User: The target is a bacterial Cyclic-phosphate processing Receiver domain-containing protein.

Target sequence: MKKIVRSLLIRLGLADLSADREPIDVFVLDDDEVRHRWFEKEFKKDNLEIVSNVEDAKKVLAEKRFDAIFLDHDLLPHHYESNDHDDFGRTGYAVAEWLAENEEVNRSASLIVHTRNADGGLHMVEKLRGSGRQAEYVPFPMLHLKVRSYWKK

Starting minibinder: MSKATRMVLEEQIEHVEELIEYFSEIDDEDDKESIEFNKRVLRKLLKELRKALADPDMDEEKLMKLMEKLKKQVFKDVAEFMAEMAKKNQ

Predicted starting complex, target first:
Amino acid sequence: MKKIVRSLLIRLGLADLSADREPIDVFVLDDDEVRHRWFEKEFKKDNLEIVSNVEDAKKVLAEKRFDAIFLDHDLLPHHYESNDHDDFGRTGYAVAEWLAENEEVNRSASLIVHTRNADGGLHMVEKLRGSGRQAEYVPFPMLHLKVRSYWKK
Amino acid sequence: MSKATRMVLEEQIEHVEELIEYFSEIDDEDDKESIEFNKRVLRKLLKELRKALADPDMDEEKLMKLMEKLKKQVFKDVAEFMAEMAKKNQ
């Protein structure tokens, strides 16, 4: 295949670059087991860490640097906290807000908000971008078009 | 159409438009035929994406199905082009 035609595929996100690039550190906040398996398959040659709740997300993000951070908005309502009905305090928005307040934490990471909750996802992106971070909204069904070429040489 | 679906379509359209410009700026006689092929593929994608943006019934599910269809179309067009180039270079 000519290099210029391959360049088209790469730039459209259709070439699988994961085999040709160095492993990256990937963080995912998502509580859905089907989506977990998708991330595990897609990033099988990378260093993937998945958490299912806000508390674990803040702990891990404070302790480790990542190249890519994926944030869902809607998380299951409970595992360890059942007393508070403040949905934003238990959604991925709380992590976006915390990152915006803690400017040094994972400052250089590529942030993708992959939730299917469009209003929540756009609020998260606005919050993250307002703090000067690189963030974009890519709902989960569209991720396969973006992630395969997102981290190119 | 939801706000999120519109935003995704608009970002995809902008990306394709930038790629058409990118390949239009390459001046390489040896790659001229392949550059024109790339631009032809991109223009097909742009047409379909603009049609989707104009569709009042477009939603996330239909957009996902469209994007999978367009992906398959790109791979098919590339395979056909590579076969044509192989015949010319024999």
């Amino acid at each position: 295949m000519k290099k210029i035609v391959r360049s088209l595929l790469i730039r459209l996100g259709l070439a699988d670059l994961s085999a040709d690039r160095e492993p990256i550190d990937v963080f995912v906040l998502d509580d859905d087991e089907v989506r977990h398996r998708w991330f595990e398959k897609e990033f099988k040659k990378d260093n993937l860490e998945i958490v299912s709740n806000v508390e674990d997300a803040k702990k891990v993000l404070a302790e480790k640097r990542f190249d890519a951070i994926f944030l869902d908005h809607d998380l299951l309502p409970h595992h360890y906290e059942s007393n508070d009905h403040d949905d934003f305090g238990r959604t991925g928005y709380a992590v976006a807000e915390w990152l915006a307040e803690n400017e040094e934490v994972n400052r250089s990471a590529s942030l993708i908000v992959h939730t299917r909750n469009a209003d929540g996802g756009l609020h998260m992106v606005e919050k993250l971008r307002g703090s000067g971070r690189q963030a974009e909204y890519v709902p989960f069904p569209m991720l396969h078009l973006k992630v395969r070429s997102y981290w190119k040489k | 159409m939801s706000k999120a679906t519109r935003m995704v379509l608009e970002e995809q359209i902008e990306h394709v438009e930038e790629l058409i410009e990118y390949f239009s700026e390459i001046d390489d006689e040896d790659d001229k035929e392949s550059i024109e092929f790339n631009k032809r593929v991109l223009r097909k994608l742009l047409k379909e994406l603009r049609k989707a943006l104009a569709d009042p019934d477009m939603d996330e599910e239909k957009l996902m199905k469209l994007m999978e269809k367009l992906k398959k179309q790109v791979f098919k067009d590339v395979a056909e082009f590579m076969a044509e180039m192989a015949k010319k270079n024999q």

All structures and changes in binding here come from computation, not measurement. How does the first candidate fare, with Met7 to Gln and Leu19 to Phe in the binder's first helix?

Reply: It ranks worse than the starting design, which remains the parent. Met7 originally rests against target Leu122 and Tyr137, and Leu19 against target Arg11 and Leu12. The candidate yields no reliable pose, so its new contacts are unknown and neither mutation can be singled out.

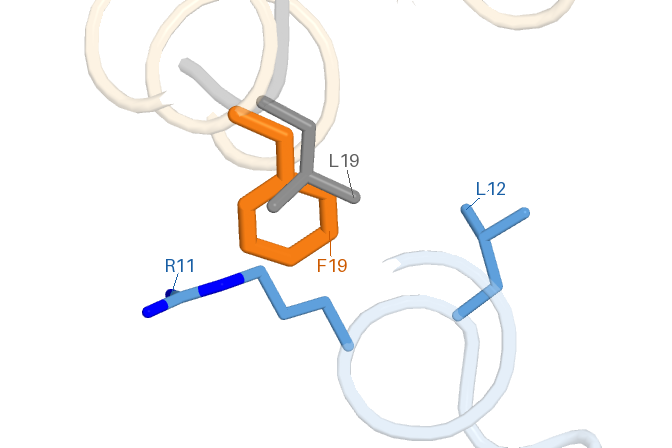
Leu19 to Phe near target Arg11 and Leu12, with the old side chain gray, the new one orange and target residues blue. Here and below, any dashes link polar atoms that lie close in one sampled model; the description keeps to bonds found in a majority of the models.

User: What about Glu11 to Asp, in the same helix?

Reply: This is predicted to improve binding and becomes the parent. Glu11 sits near a like charge, target Glu136. The shorter Asp stays close to it but adds a salt bridge with target Arg129, which plausibly offsets the repulsion.

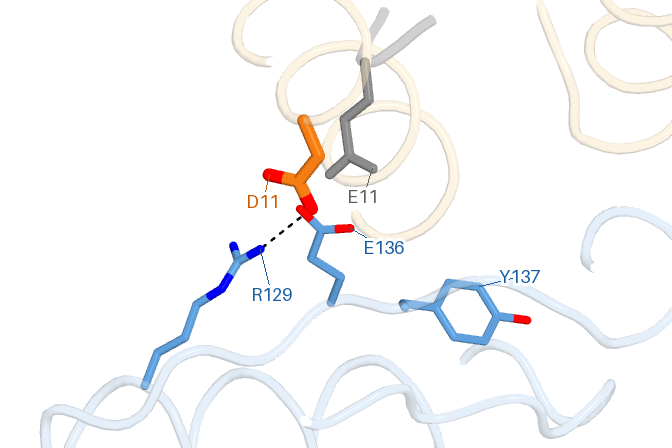
Glu11 to Asp beside target Arg129, Glu136 and Tyr137.

User: And Asp11 to Arg, together with Glu60 to Tyr in the third helix?

Reply: The pair is superior by the score, and both carry forward. Binder Arg11 gives up the salt bridge, escapes the repulsion from target Glu136 and lies against target Met142. Glu60 only grazes target Tyr137 and Pro139, whereas Tyr60 packs against target Arg116 and Pro141, surfaces that suit a flat ring. Binder Lys3 also gains a salt bridge with target Asp119. Either mutation, or both, could account for the gain.

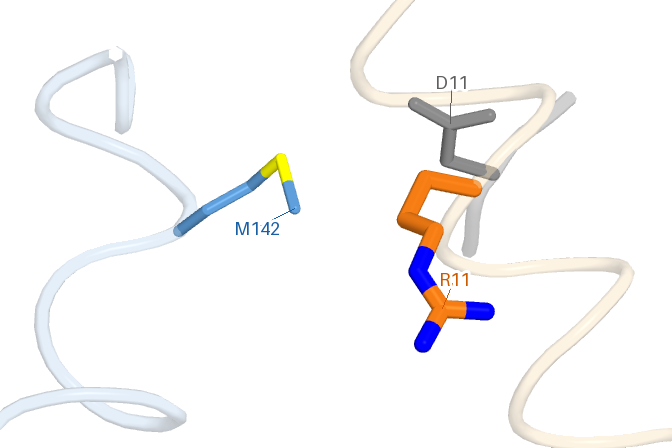
Asp11 to Arg near target Met142, with the old binder overlaid on the new pose.

User: What does Met7 to Ile do?

Reply: It gives a better predicted binder, the new parent. Both side chains touch target Tyr137, so the contacts don't explain the improvement. The stiffer, branched Ile may simply fit there more snugly.

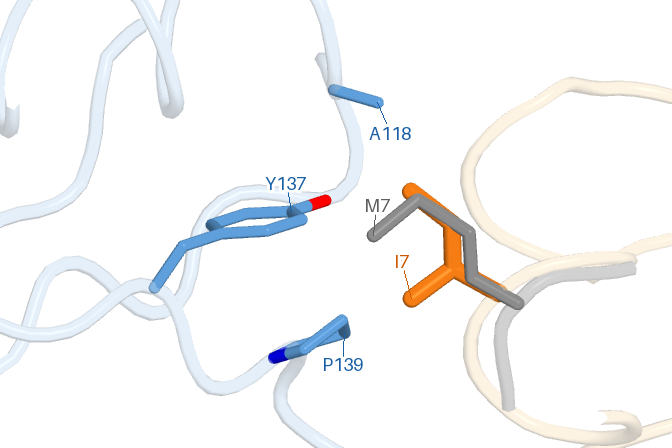
Met7 to Ile among target Ala118, Tyr137 and Pro139.

User: How about Leu19 to Gln?

Reply: It is predicted to be tolerated, with little change, and the parent keeps Leu. Gln loses contact with target Leu12 but stays against target Arg11 and hydrogen-bonds to it, while binder Tyr22 loses its own bond to that arginine. These exchanges may roughly cancel.

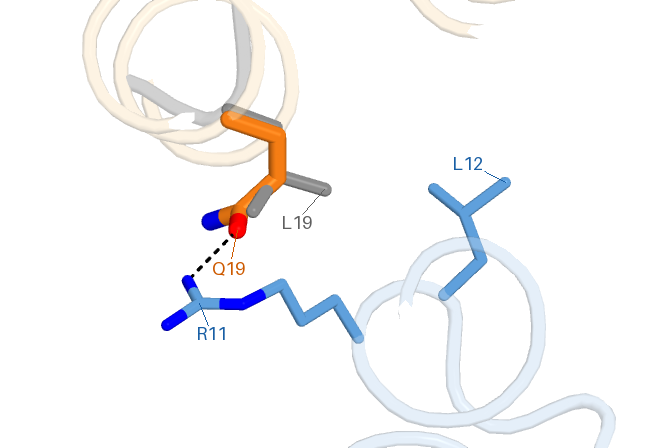
Leu19 to Gln beside target Arg11 and Leu12.

User: And Phe23 to Leu with Glu61 to Gln?

Reply: That candidate ranks far worse and is dropped. In the parent, Phe23 covers target Ile4, Ser7 and Leu8, and Glu61 forms a salt bridge with target Arg116. A smaller hydrophobic group and a lost charge could each hurt, but no dependable pose emerges to show how.

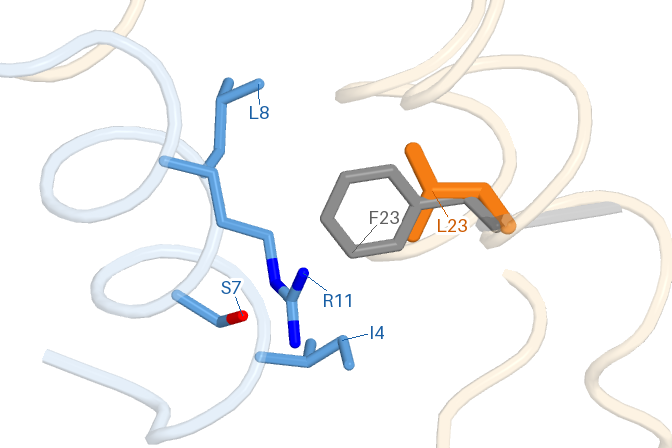
Phe23 to Leu near target Ile4, Ser7, Leu8 and Arg11, with the candidate overlaid on the parent's pose.

User: What happens with Val74 to Ser, in the third helix?

Reply: Binding is predicted to be impaired, so Val stays. It nestles against target Leu12 and Leu14, while Ser hardly reaches Leu14. A small polar group probably leaves these leucines poorly covered.

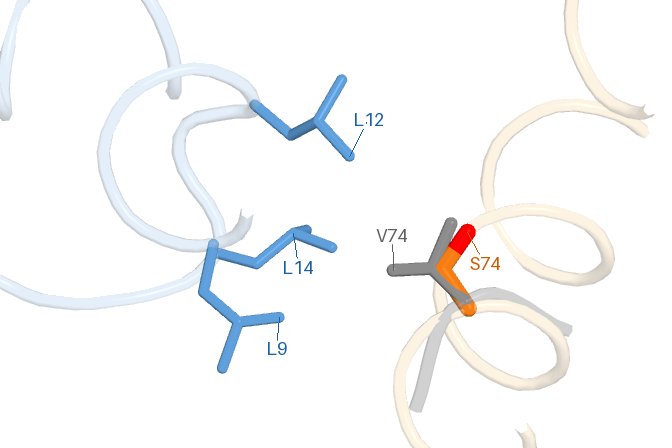
Val74 to Ser facing target Leu9, Leu12 and Leu14.

User: And Lys3 to Tyr, near the binder's N-terminus?

Reply: It is inferior by the score and is not kept. Tyr retains contact with target Ala118 and adds target Leu122, but forfeits the salt bridge with target Asp119. The charge pair seems worth more than the extra packing.

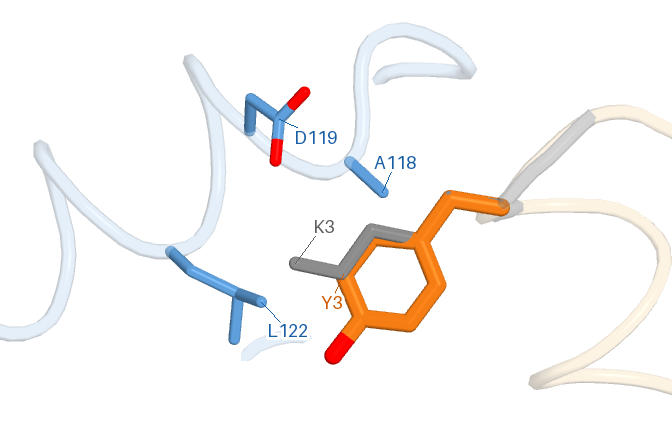
Lys3 to Tyr beside target Ala118, Asp119 and Leu122.

User: What of Leu42 to Asp, in the second helix, plus Lys71 to Glu in the third?

Reply: Together they are predicted to be severely damaging, and the parent stands. Leu42 normally contacts target Leu8, and Lys71 lies along target Leu14. Placing carboxylates against leucines is likely costly, though the candidate has no trustworthy pose and the two effects cannot be separated.

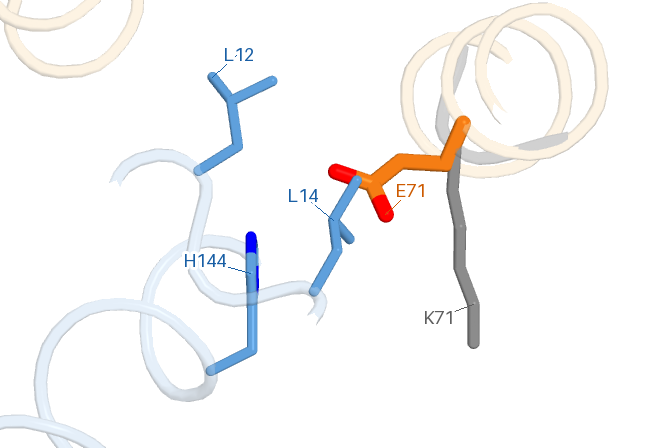
Lys71 to Glu near target Leu12, Leu14 and His144, with the candidate superimposed on the parent's pose.

User: How does Val74 to Ile compare?

Reply: It ranks about level with the parent, which keeps Val. Ile holds on to target Leu14 and loses target Leu12, which binder Leu42 now touches. Taken with the Ser result, this suggests that the position needs hydrophobic character but gains nothing from an extra carbon.

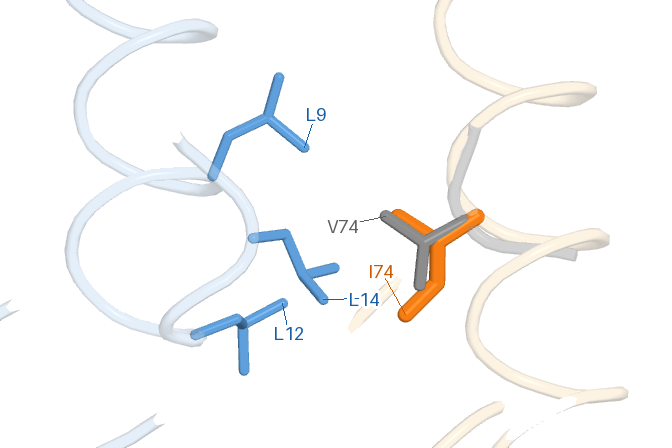
Val74 to Ile facing target Leu9, Leu12 and Leu14.

User: And Val8 to Tyr, in the first helix?

Reply: This makes a much poorer predicted binder and is discarded. Val fits against target Pro139, Pro141 and Met142, while Tyr keeps only Met142. Binder Arg11 also loses a hydrogen bond that it makes in the parent to the backbone of target Tyr137. The ring is probably too bulky and displaces its neighbors.

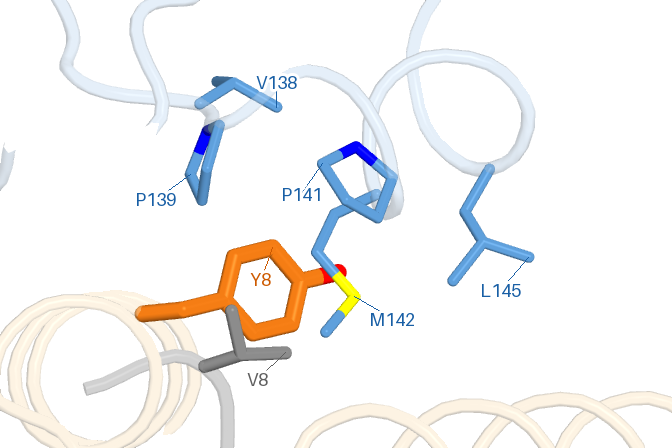
Val8 to Tyr beside target Val138, Pro139, Pro141, Met142 and Leu145.

User: What about the binder's Arg11 to Ser?

Reply: It ranks far below the parent, so Arg stays. Arg reaches both the backbone of target Tyr137 and target Met142, whereas Ser, apparently too short, makes no lasting contact. The salt bridge between binder Glu61 and target Arg116 also disappears.

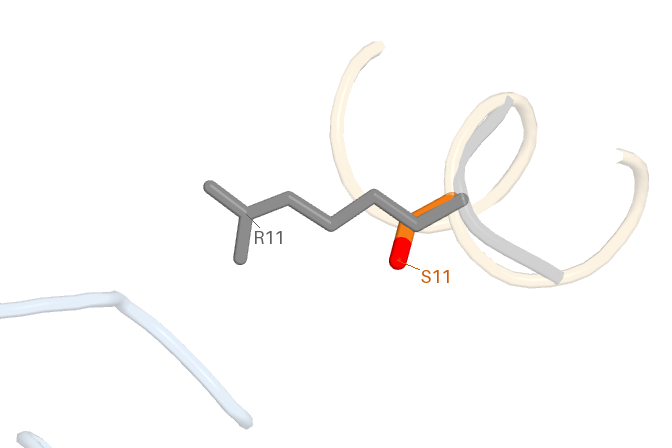
Binder Arg11 to Ser, with the old binder overlaid on the new pose and no target residue near enough to draw.

User: And Asn38 to Ser, in the second helix, with Tyr60 to Phe?

Reply: The combination is greatly inferior by the score, and neither is kept. Ser38 still touches target Leu8 but lacks Asn's hydrogen bond to the backbone of target Ile4. Phe60, without the hydroxyl, keeps target Pro141 and trades Arg116 for Pro139. Either lost interaction could matter.

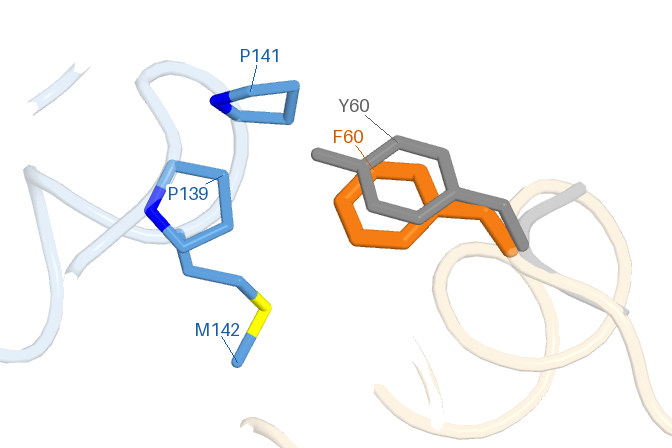
Tyr60 to Phe near target Pro139, Pro141 and Met142, with the old binder overlaid on the new pose.

User: How does Ile7 to Tyr fare?

Reply: It is predicted to impair binding sharply, so Ile remains. Tyr keeps contact with target Tyr137 and adds a hydrogen bond to target Arg129. However, binder Lys3 slips off target Ala118, Val8 leaves target Pro141, and binder Arg11 loses its backbone bond. Accommodating the ring seems to unseat the helix.

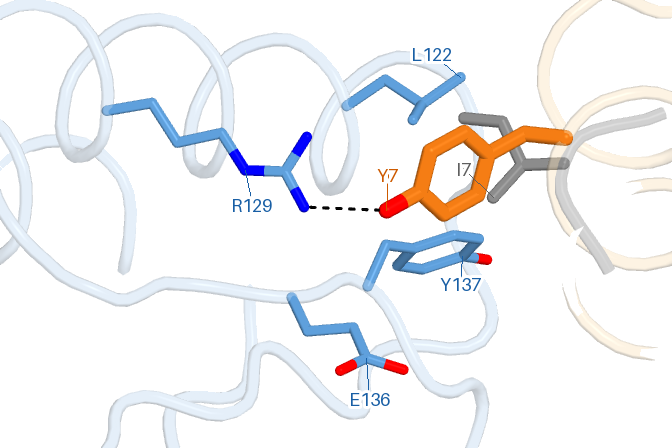
Ile7 to Tyr among target Leu122, Arg129, Glu136 and Tyr137, with the old binder overlaid on the new pose.

User: And the binder's Arg11 to Met?

Reply: Met also ranks far worse and is set aside. It preserves the packing against target Met142 but cannot donate the hydrogen bond to the backbone of target Tyr137. Length alone appears insufficient without Arg's charged, hydrogen-bonding tip.

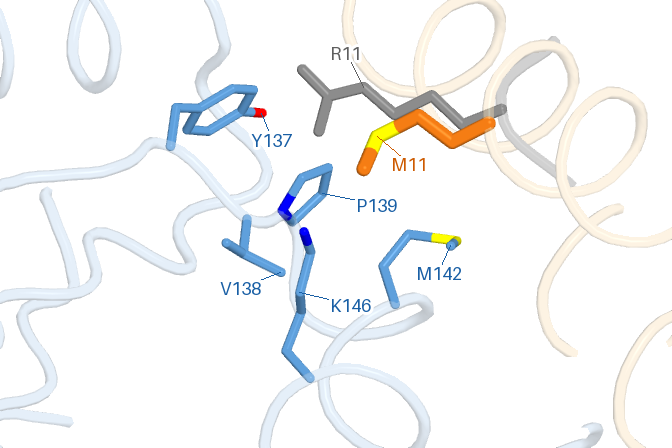
Binder Arg11 to Met beside target Tyr137, Val138, Pro139, Met142 and Lys146.

User: What about Val8 to Ala with Tyr60 to Glu?

Reply: The result is a far poorer predicted binder, leaving the parent unchanged. Ala8 keeps target Met142 but loses Pro139 and Pro141. Glu60 still touches target Arg116 and Pro141 and forms a salt bridge with that arginine, but binder Glu61 loses its own. Thinner packing around the prolines may be responsible, though neither mutation is isolated.

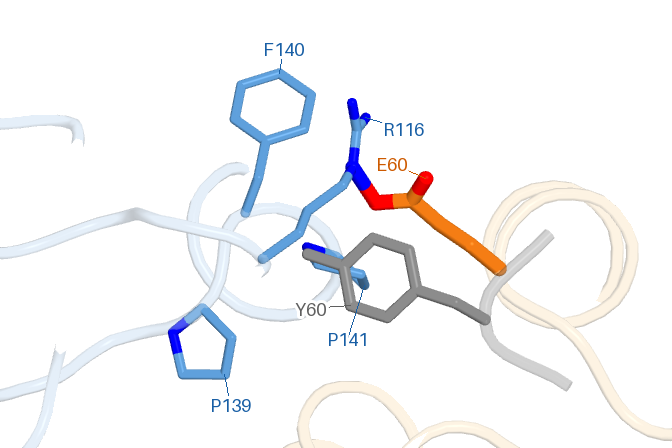
Tyr60 to Glu near target Arg116, Pro139, Phe140 and Pro141.

User: Which design is best overall, and what does this target want?

Reply: The best carries Met7 to Ile, Glu11 to Arg and Glu60 to Tyr. It ranks far better than the start, with a confidently predicted interface.

Final sequence: MSKATRIVLERQIEHVEELIEYFSEIDDEDDKESIEFNKRVLRKLLKELRKALADPDMDYEKLMKLMEKLKKQVFKDVAEFMAEMAKKNQ

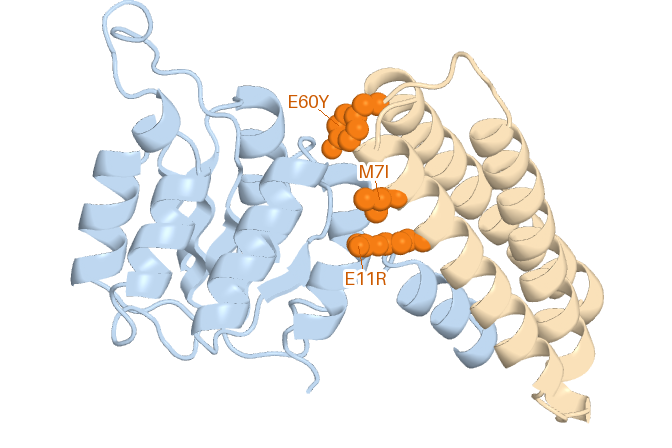
The whole final complex, with the target pale blue, the binder pale orange and side chains that differ from the start as orange spheres.

Around target Tyr137 to Met142, the predictions favor compact, branched hydrophobics at binder positions 7 and 8, and Arg at 11 to reach the target backbone. They favor Lys3 opposite target Asp119, and the best design sets Tyr60 and Glu61 against target Arg116.

The target's N-terminal helix and nearby Leu14 appear to want hydrophobic cover. Val or Ile serves at binder position 74, while 19 accepts Leu or Gln. Binder Phe23, Leu42, Lys71 and the backbone-bonding Asn38 look worth keeping, although they, like positions 60 and 61, change only in paired mutations.

The predictions disfavor Tyr at 3, 7 or 8, Ser or Met at 11, and Ser at 74. A new contact is not expected to help if it costs the interactions around it.